The target is the ATP-binding sugar transporter Gifsy-2, from Enterobacterales.

Target sequence: MRAFNESQLNVFLNAFGQSIETSTGITFTGIVEVIPVSIDTGGGGFIEGEETYVSAKKADIVTAGVTINSVLIIEGENFVVYNIVDDLSGMVNVYYRTEQGQSFAENY

Starting nanobody, numbered sequentially along the chain: EVQLVESGGGLVQPGRSLTLSCAASGFTLSLYIMGWYRQAPGKQRELVALIRNGRTLYADSVKGRFTISRDNAKNSIYLQMNSLRPEDTALYYCAKLERGAYTPDEDNVDYWGQGTQVTVSS

Predicted structure:
Amino acid sequence: MRAFNESQLNVFLNAFGQSIETSTGITFTGIVEVIPVSIDTGGGGFIEGEETYVSAKKADIVTAGVTINSVLIIEGENFVVYNIVDDLSGMVNVYYRTEQGQSFAENY
Amino acid sequence: EVQLVESGGGLVQPGRSLTLSCAASGFTLSLYIMGWYRQAPGKQRELVALIRNGRTLYADSVKGRFTISRDNAKNSIYLQMNSLRPEDTALYYCAKLERGAYTPDEDNVDYWGQGTQVTVSS
Repeated sequence: MRAFNESQLNVFLNAFGQSIETSTGITFTGIVEVIPVSIDTGGGGFIEGEETYVSAKKADIVTAGVTINSVLIIEGENFVVYNIVDDLSGMVNVYYRTEQGQSFAENY
Repeated sequence: EVQLVESGGGLVQPGRSLTLSCAASGFTLSLYIMGWYRQAPGKQRELVALIRNGRTLYADSVKGRFTISRDNAKNSIYLQMNSLRPEDTALYYCAKLERGAYTPDEDNVDYWGQGTQVTVSS
């Protein structure tokens, strides 16, 4: 668990974060991370994919009302939240995928 | 294995310039926040500059004089230090921050180089 103070966090978010908008028009700043993953195709093979999350202040996520199935607008493209992980650091990781990716995951 | 190798330090007169280099191996540099910290004698190690994906962060004491840059083809970062002052005298460390770091605190540094000495003196 990382210990940090608010001032250092704000400096870091301002430098490395980007603006994220909710479908309700509320914005917050978050640091985007991409994690490579292997996706099982069900035929004994795998394809390479990516999971994407944004790290943001918990308070900002609460204020913005972001929950699972919320829509985020990032660089003009729509994404659907499918998981939110709170490690109790004061930050949360909000996992998202395209609407196309969300529909694929729900049908399988 | 992760390695960070610094070079380019030396003795220079005030007002002059130096370029530090850090060659990284064992990981893809562009996936991580990379940067430079420095430690002057008798002082704690402090942030100088960080970079990721074209985004940068500078300590107030070096803003406008120092420029951090990255060359992905050489898996290296650089620190251009202009208008050097005696208070810039320090051991300069290349650093790789752990993924998910949220502050520039040195506790978030995953790997350090061995350091390269910069001495600014007349």

Every structure and binding effect here is predicted by computer, not measured.

## Candidate 1

Do the binder edits I33P and Y102R help, hurt or change nothing? They hurt predicted binding, so the starting design remains our reference. There, I33 in CDR1 rests against target F12 and F16, and Y102 in CDR3 against target R2, L9 and M91. The candidate cannot be placed reliably, so lost hydrophobic packing is only an inference.

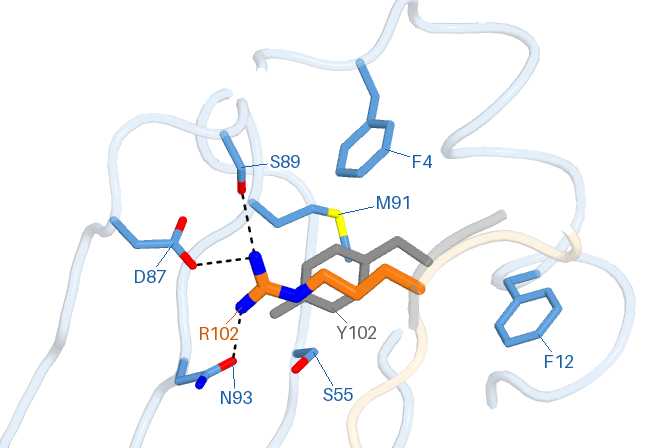
Y102R near target F4, D87 and M91, with the old side chain gray, the new one orange and target residues blue. Dashes in these pictures mark polar contacts in a single prediction; the discussion ignores those that don't recur across predictions.

## Candidate 2

Would you call L57A with E98S favourable? No, the prediction is strongly unfavourable. L57 in CDR2 covers target V11, F12, A15 and F16, while E98 in CDR3 forms a salt bridge with target R2. No dependable pose emerges, but alanine may be too short for that nonpolar patch.

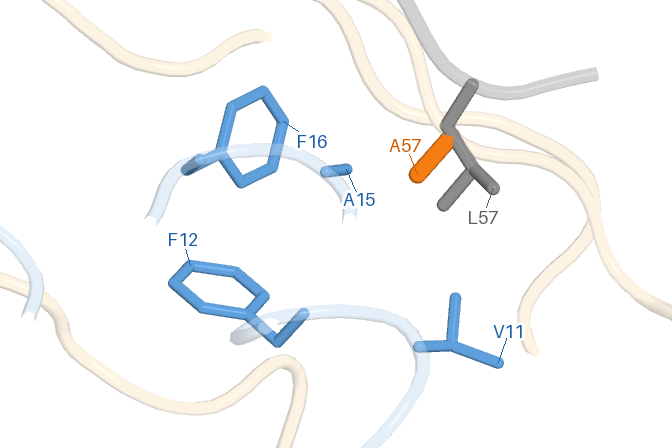
L57A beside target V11, F12, A15 and F16.

## Candidate 3

With L57D and D105A, does the binder hold on as well? No, it is predicted to hold far less well. D105 in CDR3 only grazes target Q8 in the reference. The new arrangement is uncertain, though replacing L57 with a charge beside hydrophobic target residues is plausibly costly.

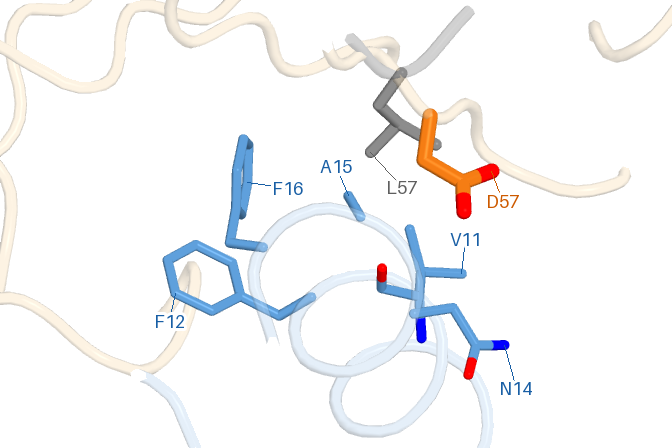
L57D near target V11, F12, A15 and F16.

## Candidate 4

How would you rate R52H with T56V, both in CDR2? They help greatly in the prediction, and this candidate becomes the reference. R52 contacts target F16, hydrogen-bonds to the target's V32 backbone and forms a salt bridge with its E33. The compact H52 ring lies against both F16 and E33 and hydrogen-bonds to E33, while binder N53 takes over the V32 bond.

Position 56 only brushes target A15 and F16 either way. The gain comes although binder L50 loses target F16 and binder R55 loses its bond to the target's G17 backbone.

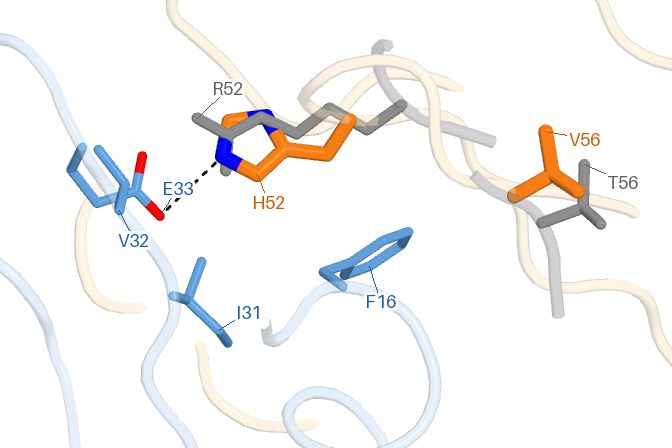
R52H and T56V with target F16, V32 and E33.

## Candidate 5

Is H52G with T103G a favourable change? No, computed binding is far worse. Glycine removes the ring that meets target F16 and E33, and the CDR3 threonine now lying against target F4 and Q8. Looser loops may add to the cost, but the modelled complex is too uncertain to tell.

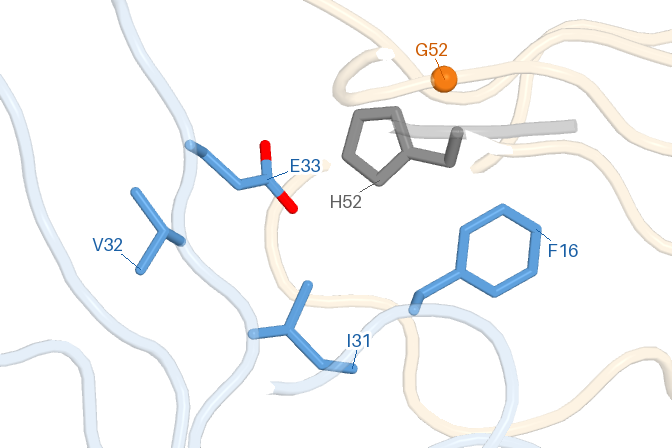
H52G near target F16 and E33.

## Candidate 6

Does a candidate with V56T and D107K keep its grip? Yes, about as well in the prediction, so the reference stays. Position 56 still skims target A15 and F16, and position 107 in CDR3 has no lasting contact with either charge. Binder Y102 loses a hydrogen bond to target S89. Since restoring threonine seems harmless, R52H probably supplies the earlier gain.

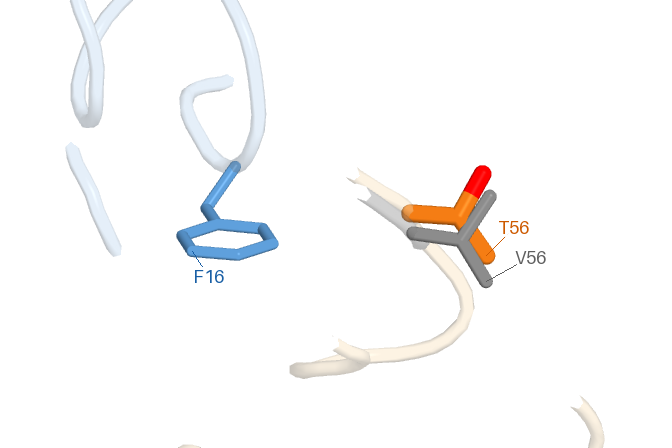
V56T beside target F16.

## Candidate 7

E98P and P104M, both in CDR3: helpful, harmful or neutral? Helpful to predicted binding, and both join the reference. P104 touches target F12, whereas M104 also reaches target Q8 and hydrogen-bonds to it through the backbone. Methionine offers a flexible nonpolar chain and the backbone NH that proline lacks.

Position 98 makes no stable contact before or after, though proline could shape the loop. Binder L50 regains target F16, and binder Y102 trades target F4 for F12 and I31, while binder L57 and L97 lose their packing against F12.

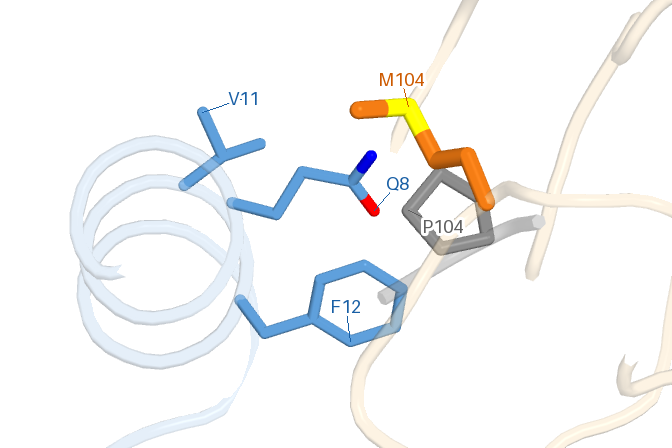
P104M with target Q8, V11 and F12.

## Candidate 8

Could you say whether L50Y with Y102L favours binding? No, it is predicted to weaken it greatly. L50 in CDR2 meets target F12 and F16. Binder Y102 nestles among target L9, F12, I31, S55 and M91 and hydrogen-bonds to E33, which a leucine side chain cannot do. Where the candidate sits is unresolved.

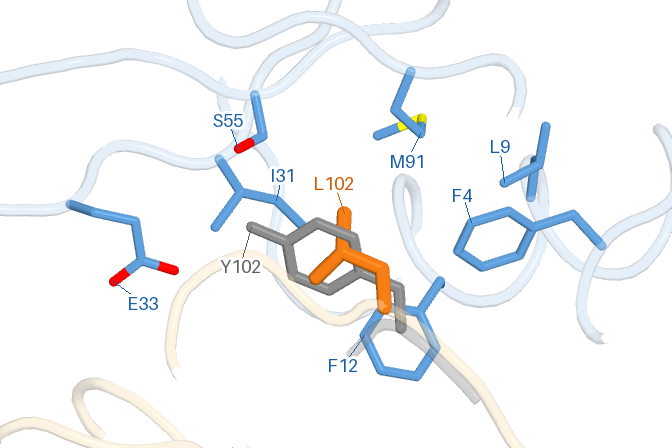
Y102L among target L9, F12, I31, E33 and M91.

## Candidate 9

Does the hold survive I51P and R55T in CDR2? No, the predicted hold is far weaker, with no trustworthy pose. In the reference, I51 hardly reaches target F16, while R55 lies along target A15 and F16. Proline may distort the backbone next to binder H52, and threonine lacks arginine's reach.

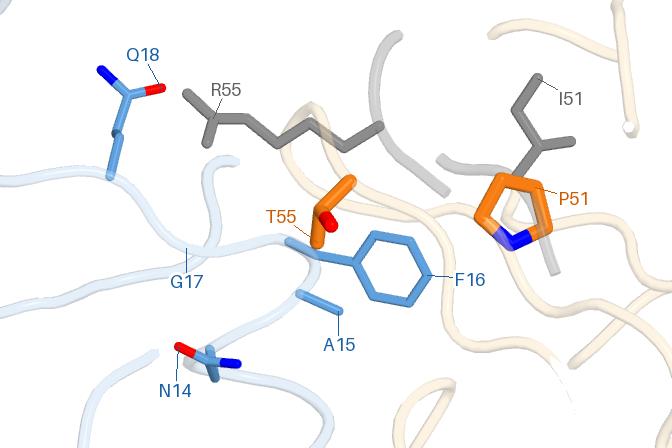
R55T and I51P, overlaid on the earlier design's pose, near target A15, F16 and G17.

## Candidate 10

What is your verdict on H52P with Y102P? They hurt predicted binding badly. Both original rings pack against the target and hydrogen-bond to its E33. Proline cannot donate those bonds and may bend both loops, although the new contacts cannot be established.

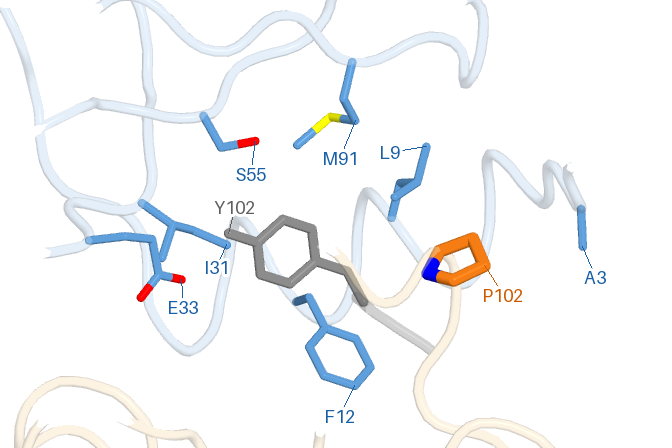
Y102P, overlaid on the earlier design's pose, near target F12, E33 and M91.

## Candidate 11

Is L50Y favourable when paired with G100A in CDR3? No, predicted binding falls. Y50 keeps leucine's contacts with target F12 and F16, and position 100 still just grazes target Y53. Elsewhere, binder L31 loses target V34, binder Y102 loses target L9, and binder T103 loses its hydrogen bond to target Q8. Added bulk may be nudging the interface out of register.

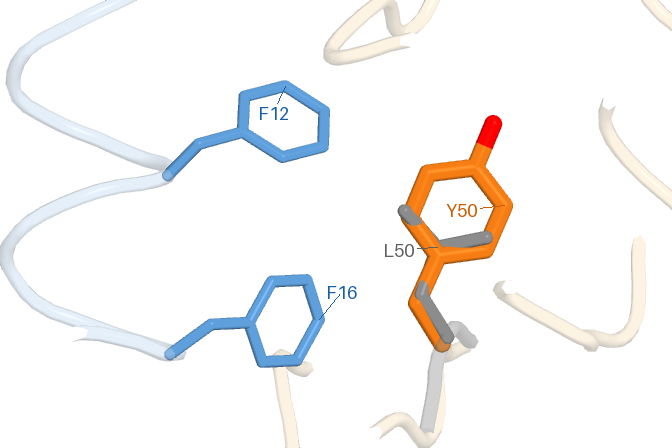
L50Y against target F12 and F16.

## Candidate 12

Given L57D and L97W, does the binder cling as before? No, far less well by prediction, and its placement is unclear. Aspartate replaces the leucine covering target V11, A15 and F16, while tryptophan enlarges a CDR3 residue that scarcely meets target F12. Losing L57 is again a suspect, though never tested alone.

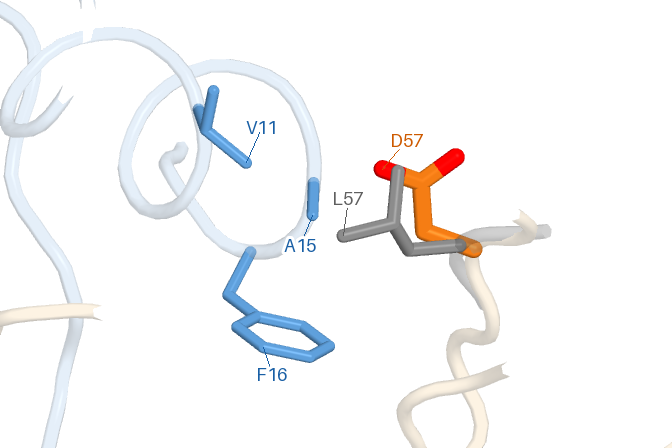
L57D beside target V11, A15 and F16.

## Candidate 13

Do T103R and D105I help, hurt or leave things level? They hurt predicted binding sharply. T103 hydrogen-bonds to target Q8, whereas R103 merely brushes target F12. I105 gives up aspartate's faint touch on Q8. A small polar group may suit that glutamine better.

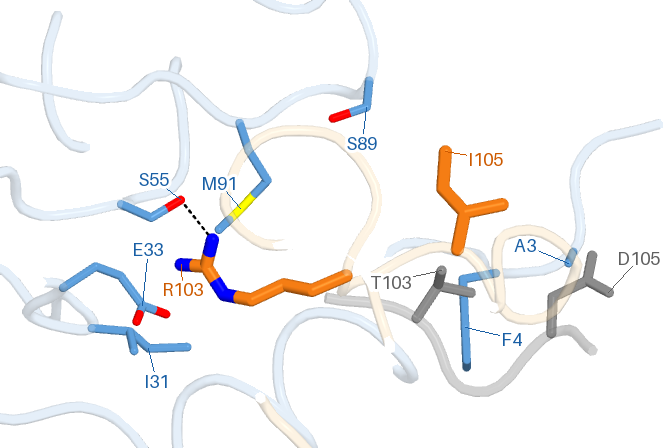
T103R and D105I, with the old binder overlaid on the new pose, near target F4, E33 and M91.

## Candidate 14

Would you expect R55V with V56F to be favourable? No, the computed loss is large. V55 keeps target F16 but loses A15, perhaps because valine is too short. F56 remains at the fringe of both despite its size. These modest contact changes explain little of so large a drop.

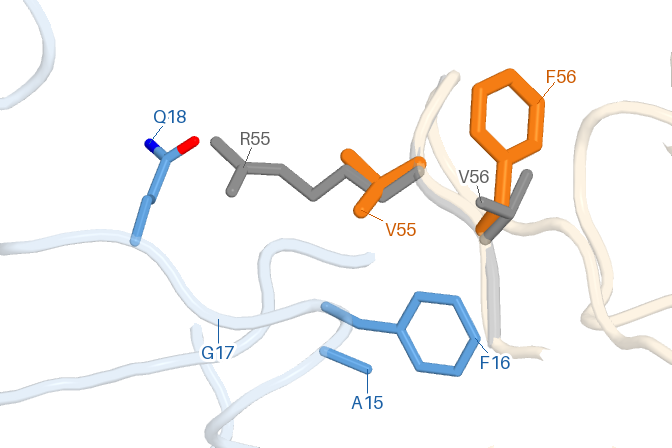
R55V and V56F near target A15 and F16.

## Candidate 15

Is the grip as good with L50I and D105P? No, it is modelled as far poorer, without a settled pose. Isoleucine branches closer to the backbone than leucine and may fit target F12 and F16 badly. Alternatively, proline may reshape CDR3 near target Q8.

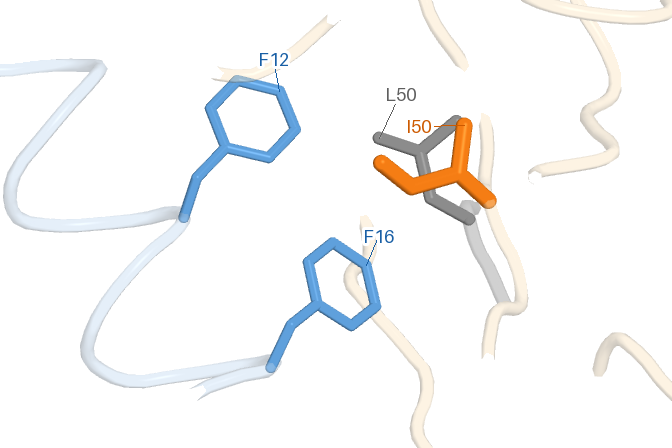
L50I beside target F12 and F16.

## Candidate 16

How do you rate L31I with I33W in CDR1? They hurt predicted binding greatly. I31 keeps target P36 but loses V34. W33 retains target F12 and F16, adds the target's I31 and E33, and hydrogen-bonds to E33. Binder Y102 gains a hydrogen bond to target S55, while binder R99 loses target Y53. The contacts alone do not explain the result, though crowding might.

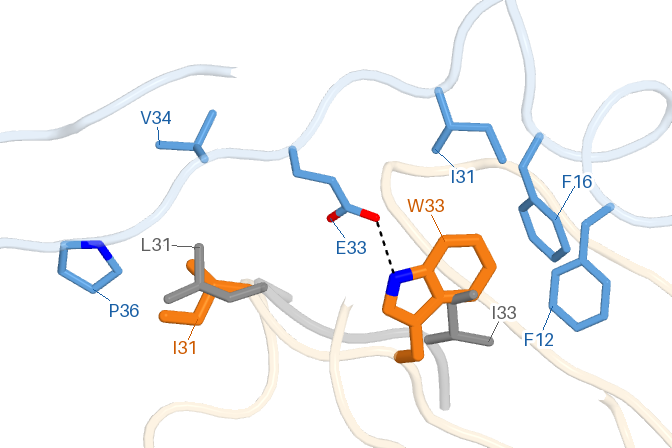
I33W and L31I with target F12, F16, E33, V34 and P36.

## Candidate 17

Are the reversions H52R and M104P favourable? No, they are predicted to be very unfavourable. R52 recovers its salt bridge to target E33, but P104 loses target Q8. Binder L31 leaves target V34 and P36, and binder N53 releases the target's V32 backbone. New contacts from binder L97 to target F12 and binder G100 to target E33 apparently cannot compensate.

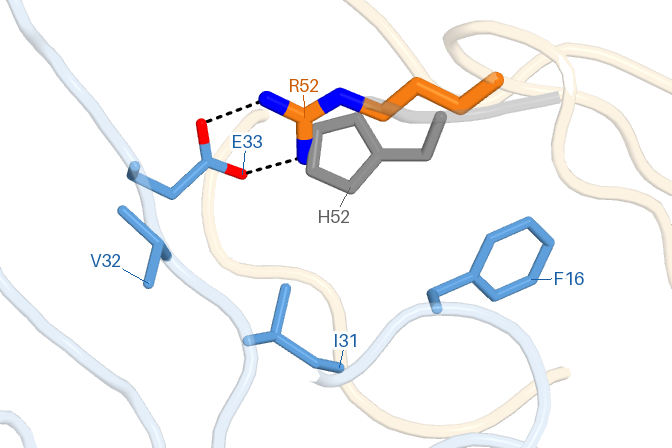
H52R near target F16, V32 and E33.

## Candidate 18

With Y102R and M104P, does the binder hold as firmly? No, the predicted hold is far weaker. R102 keeps target M91, meets F4 and forms a salt bridge with D87, but abandons tyrosine's other contacts. P104 exchanges target Q8 for V11 while keeping F12. Contacts also shift across CDR2, and binder R99 pairs with target E33. New salt bridges seem a poor trade for the lost packing and hydrogen bonds.

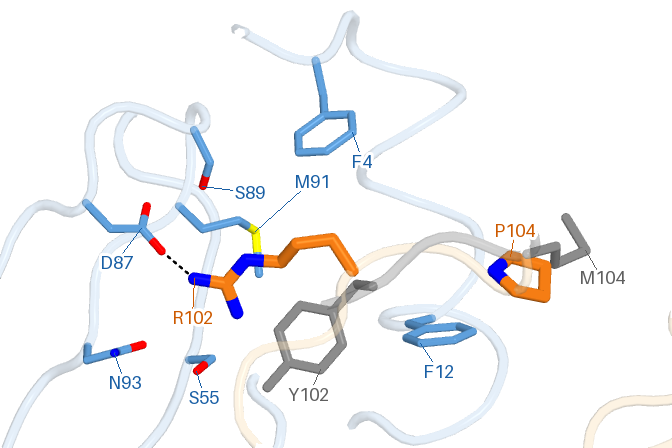
Y102R and M104P with target F4, F12, D87 and M91.

## What this target wants

The best design is candidate 7, which carries R52H, T56V, E98P and P104M and is predicted to bind far better than the start, with a confidently modelled interface.

Its sequence: EVQLVESGGGLVQPGRSLTLSCAASGFTLSLYIMGWYRQAPGKQRELVALIHNGRVLYADSVKGRFTISRDNAKNSIYLQMNSLRPEDTALYYCAKLPRGAYTMDEDNVDYWGQGTQVTVSS

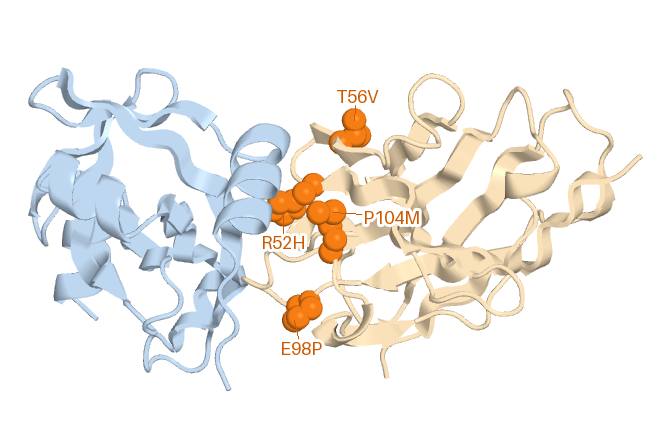
The whole final complex, target pale blue and binder pale orange, with side chains that differ from the start as orange spheres.

The predictions favour nonpolar cover for the target's helical V11, F12, A15 and F16, supplied by binder I33, L50, L57 and M104 and the long side chain of R55. They favour rings that both pack and hydrogen-bond, binder H52 and Y102, around target E33. Binder T103 and the M104 backbone bond to target Q8, while binder L31, N53 and R99 hold the target strand from V32 to P36. Binder positions 56 and 107 appear more tolerant, at least of threonine and lysine respectively.

Because the edits come in pairs, individual blame stays tentative. Still, the predictions argue against shrinking or charging binder position 57, enlarging 33 or 50, replacing Y102 or T103, putting glycine or proline at the main contacts, and trading a well-seated ring for a salt bridge.